# Nanobody edits against a C2 domain-containing protein

The target is a C2 domain-containing protein from the BOP clade of grasses.

Target sequence: MGSRYEVEVTVSSARDLKNVNWRNGDLKPYAVLWVDDGAKCSTRVDLDNADNPNWDDKLTLPLPPSSRLDDALLYLDVVHANAAEGVKPLVGSARLPLRDVLDDAGCSEFKSKYIVRLMFPRTLPSTTYGGRHDDSY

Starting nanobody (the binder), numbered sequentially along its chain: QVQLQESGGGLVQAGGSLRLSCAASGSTDNIIFMGWYRQAPGKQRELVAVINDDFASYADSVKGRFTISRDNAKNTVYLQMDSLRPEDTAVYYCNAVPPFYSTKRYWGQGTQVTVSS

Structure prediction before any mutation:
């Protein structure tokens, strides 16, 4: 029940990423985010900062119609761009309760074997289907 | 399957410009990044520029001189190369990365860019 929503979040940076590309050079990481089974969105590739990327990219993630803000999961993968054949491009994965990210109005950090910094999360109503108020009264 | 066709290479004098094109065909729906690599004789293939729907990234050696852009209606990516230098001489390859995490990479046949002094 309810309207479609979007989640806006700034994917600021990461630290201490594992360099899965160590035989071929520096890590060229990007982050991929999505909510539940929703569409995936990605940051740019950081070509400059190797294991400690700075993206500062604002992503808008659709909240699937079947999802509820109270129990939705935010997924985050860090991926090495353009890996050579035979090199596994996935650097790391995480999932976070979306409500935990939204409850921290300024900054959230996922802390595991590496740290990813998310900033300024919020929900927004998506474009309304139908185009007008369903009952003009 | 994705098929990539590059065009636009050639011989140009230093300071000149070229525009490379790469048309993608086949199962293009979930390609996240398209990009350009180059390989000079005796060197490893290096990333030049890469683009997704929203953002572009560039190697330091080409920032300010090269611009990558994408025309989703034509499934085509472009590399505008300005202020070319002899060290930009290489075979330029278009690359596409299919659905996230795939180990498959799609490459074009390459187009030669030669920059004379």

All structures and binding outcomes here are in silico predictions, not measurements.

## Positions across the CDR loops

Design 1 carries p.Tyr101Val, and the predicted verdict is greatly reduced binding. In the starting binder, Tyr101 of CDR3 hydrogen-bonds to target Asp77 and rests against that residue and Leu90. Valine has neither the hydroxyl nor the reach of the ring, which may explain why no reliable complex emerges. The starting sequence remains the working design.

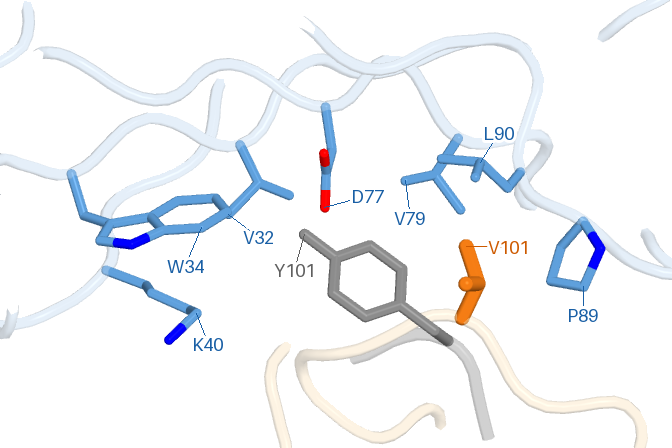
The p.Tyr101Val edit near target Asp77 and Leu90, with the old side chain in gray, the new one in orange and target residues in blue. Dashes in these pictures mark polar contacts in a single prediction; the text counts only contacts that most of the models share.

Design 2 introduces p.Asp29Ser + p.Asp54Arg, and its computed binding is likely better than the working design's. Binder position 29, in CDR1, makes no lasting contact as either residue. In CDR2, Asp54 likewise has no stable partner, whereas the longer Arg54 donates a hydrogen bond to the backbone of target Lys58. That bond is a plausible cause, although the edits are not tested apart. Both are carried forward.

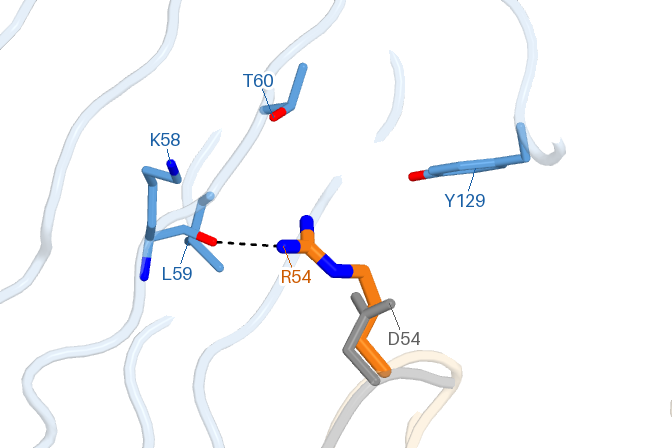
The p.Asp54Arg edit beside target Lys58, Leu59 and Thr60.

For design 3, our calculations indicate that p.Asn52Thr + p.Phe55Trp strongly disfavors complex formation. In binder CDR2, Asn52 hydrogen-bonds to target Ser42 and the Thr43 backbone, while Phe55 lies against target Thr43, Arg44, Asp57 and Leu59. The edited binder finds no convincing placement. Threonine may be too short for those bonds, or tryptophan too bulky for that surface. Neither is kept.

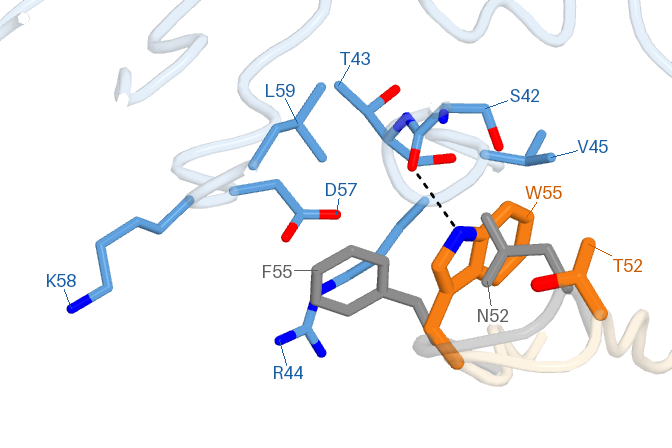
The p.Asn52Thr + p.Phe55Trp edits near target Ser42, Thr43, Arg44 and Leu59.

In design 4, p.Val97Leu in binder CDR3 is predicted to strengthen binding. Val97 only grazes target Tyr30, but leucine, one carbon longer, settles against target Ala81. Binder Phe33 also gains contact with target Arg44, and binder Thr103 with target Val87. The extra nonpolar reach appears to tighten the surrounding fit, and Leu97 joins the working design.

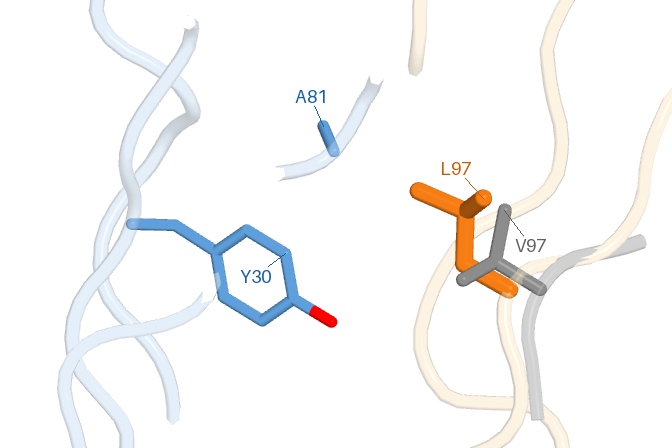
The p.Val97Leu edit with target Tyr30 and Ala81.

What p.Ser57Gly + p.Leu97Met does to modelled binding in design 5 is weaken it sharply. Binder Ser57, in CDR2, hydrogen-bonds to the backbone of target Val45 and touches target Val45 and Leu47. Glycine removes that hydroxyl and loosens the chain, while a flexible methionine replaces the leucine at target Ala81. No dependable complex results, so the blame cannot be divided, and both edits are dropped.

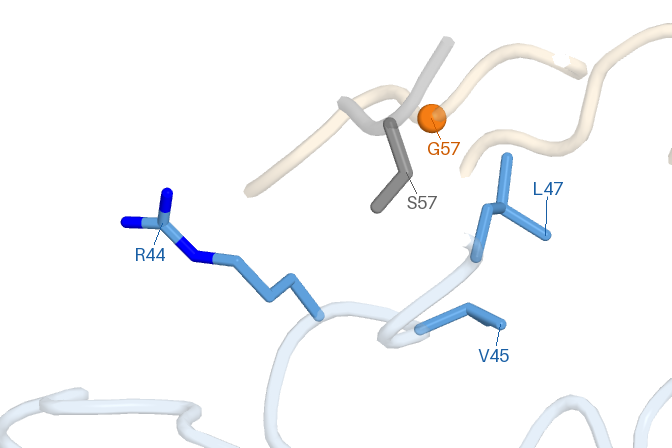
The p.Ser57Gly edit near target Arg44, Val45 and Leu47.

## The surfaces around target Asp77 and Val45

Design 6, the binder with p.Arg54Glu + p.Tyr101His, is predicted to underperform the working design. Glu54 cannot donate arginine's hydrogen bond and merely brushes target Lys58. His101 loses tyrosine's bond to target Asp77, making only faint contact there and at Leu90. Binder Arg105 also loses its backbone bond to target Glu85. Any of these losses could contribute, and the pair is set aside.

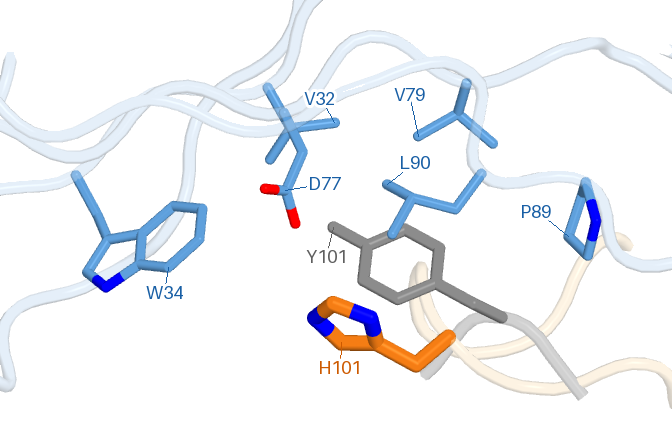
The p.Tyr101His edit near target Asp77, Val79 and Leu90.

Design 7 combines p.Phe33Leu + p.Arg105Asp, and the computed verdict is much reduced binding. Binder Phe33, in CDR1, covers target Tyr30, Ser42, Arg44 and Val45, of which the smaller leucine keeps only Tyr30 and Val45. Binder Arg105, in CDR3, hydrogen-bonds to target Ala83 and Glu85, whereas aspartate just skims target Asn82 and may be unwelcome near the acidic Glu85. New contacts with target Lys40 evidently do not compensate, and neither edit is retained.

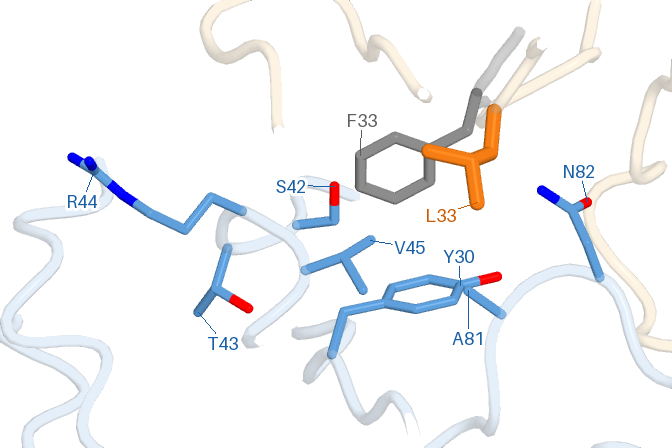
The p.Phe33Leu edit among target Tyr30, Ser42, Arg44 and Val45.

With p.Val50Tyr, design 8 has predicted binding that is likely about equal to the working design's. Both residues at this CDR2 position lean on target Val45. Nearby, binder Ala56 and Ser57 gain contacts with target Arg44, while Ser57 loses its packing against target Val45 and binder Thr103 parts from target Gly86. The ring seems to be accommodated through an even exchange, and Val50 stays.

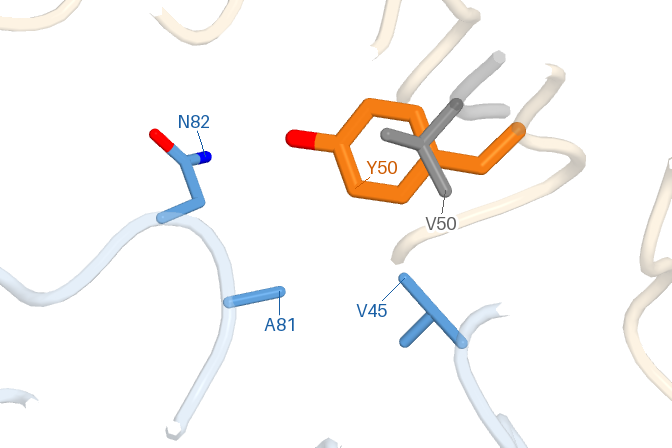
The p.Val50Tyr edit with target Val45, Ala81 and Asn82.

For design 9, our calculations indicate that p.Phe100Asn is roughly neutral toward complex formation. In the working design, Phe100 of CDR3 makes only glancing contact with target Lys40, and asparagine makes none that persists. An aromatic ring so lightly engaged probably has little to lose. The working design keeps Phe100.

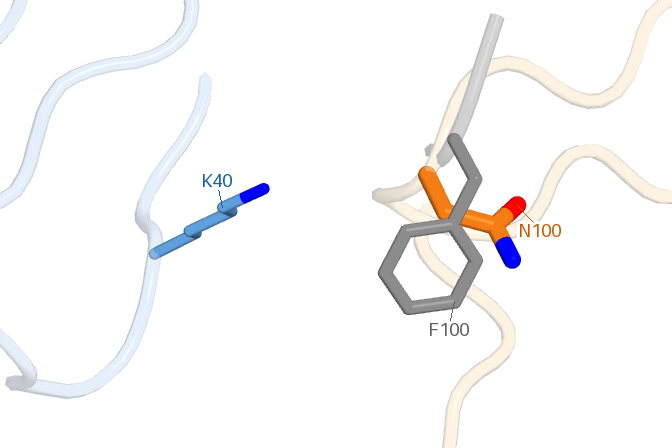
The p.Phe100Asn edit beside target Lys40.

## CDR2 and its neighbors along target Thr43 to Asp48

In design 10, p.Ser57Glu in the binder is predicted to weaken binding severely. Glutamate forms a salt bridge with target Arg44 but gives up serine's bond to the target Val45 backbone and its contact with target Leu47. Farther away, binder Tyr101 loses its bond to target Asp77. The longer side chain appears to shift the whole binder, at a cost the charge pair does not repay. Ser57 stays.

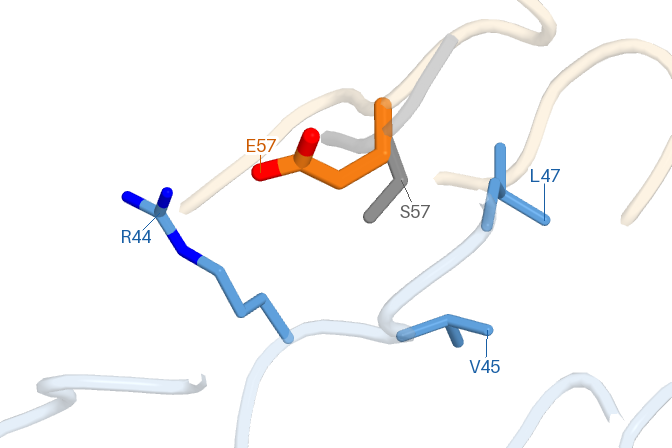
The p.Ser57Glu edit near target Arg44, Val45 and Leu47.

What p.Phe33Thr + p.Tyr58Asp does to computed binding in design 11 is weaken it. Thr33 holds none of the four target residues that phenylalanine covers. In CDR2, Tyr58 lightly touches target Leu47, and Asp58 is similarly marginal at target Leu47 and Asp48. Binder Asp60 gains a backbone hydrogen bond to target Asp48, but binder Leu97 leaves target Ala81. The missing ring at 33 is a reasonable suspect, though it is not isolated. Both edits are discarded.

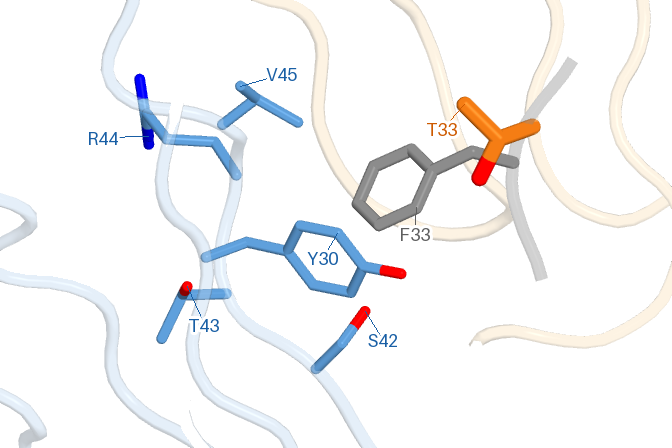
The p.Phe33Thr edit with target Tyr30, Ser42, Arg44 and Val45.

Design 12, the binder with p.Ser57Met, is predicted to fall far short of the working design and yields no trustworthy complex. Methionine cannot replace serine's hydrogen bond to the target Val45 backbone and needs more room. Taken with the glycine and glutamate designs, this suggests that binder position 57 calls for a small hydrogen-bond donor. Serine is retained.

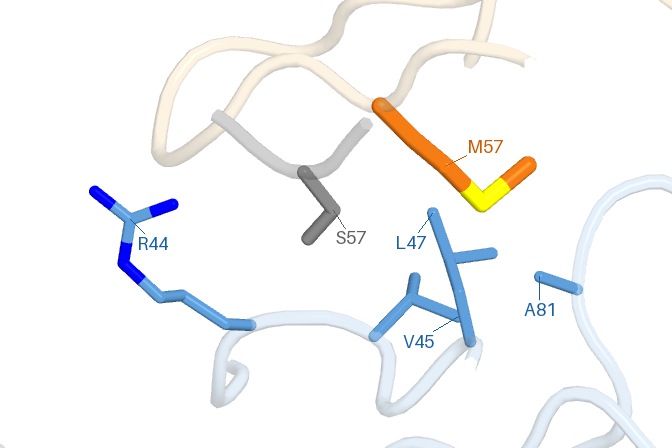
The p.Ser57Met edit near target Arg44, Val45 and Leu47.

Design 13 carries p.Tyr58Gln, and the predicted verdict is improved binding. Like the tyrosine, glutamine has little direct contact, just brushing target Leu47 and Asp48. Its neighbors change more: binder Val50 and Ala59 close onto target Leu47, and the binder Asp60 backbone bonds to target Asp48, although binder Phe33 and Ser57 lose packing on target Arg44 and Val45, respectively. Removing the ring may let this edge sit closer, since the Asp60 bond also appears with Asp58. Gln58 enters the working design.

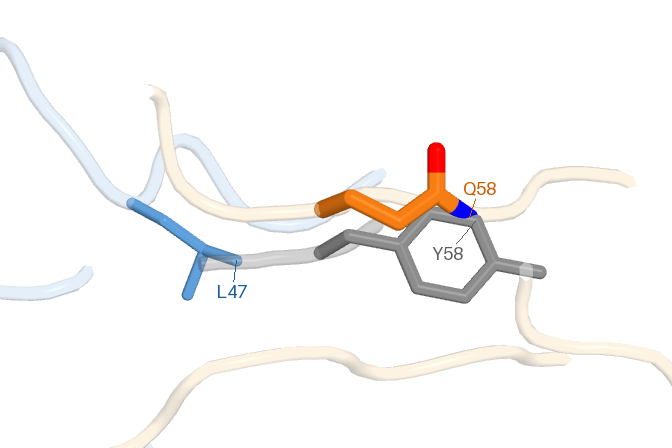
The p.Tyr58Gln edit beside target Leu47.

With p.Phe55Asp, design 14 has modelled binding that is likely far worse than the working design's. Aspartate pairs with target Arg44, but it abandons the ring's packing on target Thr43, Asp57 and Leu59 and puts a negative charge near that Asp57. Binder Asn52 also loses its bond to the target Thr43 backbone. Even with a further salt bridge, from binder Arg54 to target Asp57, charge seems a poor substitute for broad packing. Phe55 stays.

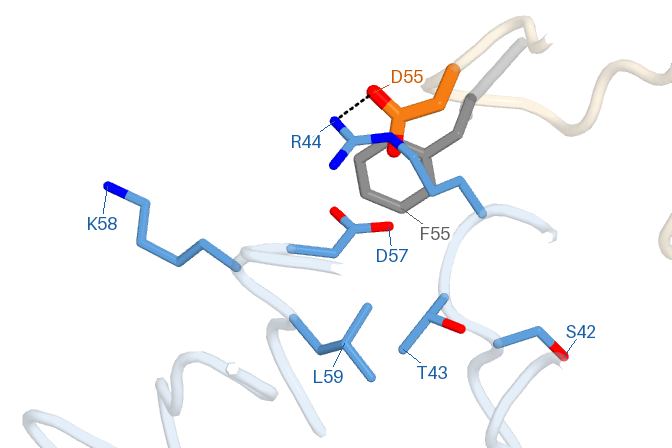
The p.Phe55Asp edit among target Thr43, Arg44, Asp57 and Leu59.

## CDR3 at target Asp77

Design 15 revisits p.Tyr101Val, and our calculations indicate that it disfavors complex formation, though less steeply than in design 1. Binder Tyr101 now lies against target Val32, Asp77, Val79 and Pro89 and hydrogen-bonds to Asp77. Valine instead meets target Lys88 and Leu90, while binder Val50 and Ala59 lose hold of target Leu47. Ring and hydroxyl together probably help seat the binder, and Tyr101 is kept.

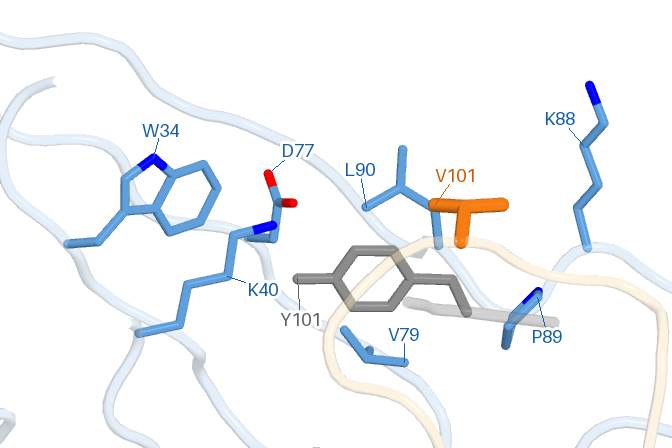
The p.Tyr101Val edit near target Asp77, Val79, Lys88, Pro89 and Leu90.

## The interface as a whole

The best overall is design 13, which carries p.Asp29Ser + p.Asp54Arg + p.Tyr58Gln + p.Val97Leu. Its predicted binding is far better than that of the starting nanobody, with moderate confidence in the modelled interface.

Final sequence: QVQLQESGGGLVQAGGSLRLSCAASGSTSNIIFMGWYRQAPGKQRELVAVINDRFASQADSVKGRFTISRDNAKNTVYLQMDSLRPEDTAVYYCNALPPFYSTKRYWGQGTQVTVSS

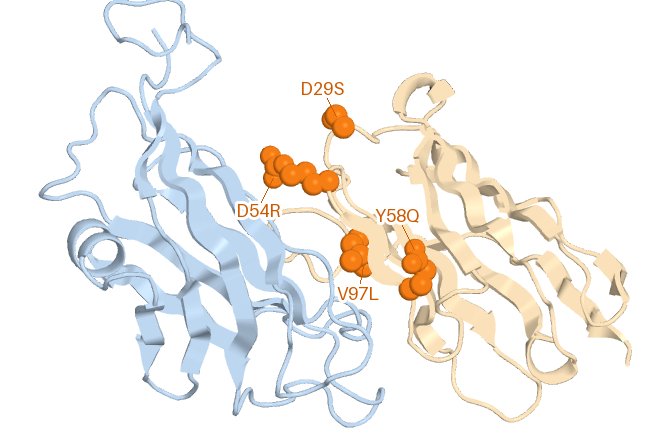
The whole final complex, with the target in pale blue, the binder in pale orange and the side chains that differ from the start as orange spheres.

The predictions favor a binder that keeps three anchors: a small hydrogen-bond donor, Ser57, at the target Val45 backbone; an aromatic Phe55 across target Thr43, Arg44, Asp57 and Leu59; and Tyr101, whose ring packs among nonpolar target residues while its hydroxyl reaches Asp77. They also support retaining binder Phe33 over target Tyr30 and Val45, binder Asn52 at target Thr43 and binder Arg105 at target Ala83, although these are only ever edited in pairs.

Around those anchors, the predictions favor leucine over valine at binder position 97, glutamine over tyrosine at 58, and Arg54 together with Ser29, although none of these is a principal contact in the final model. Binder positions 50 and 100 each tolerate the one alternative tried. The edits to avoid are those that lengthen Ser57, strip the ring from Phe55 or Tyr101, or trade an established backbone bond or broad packing for a salt bridge to target Arg44.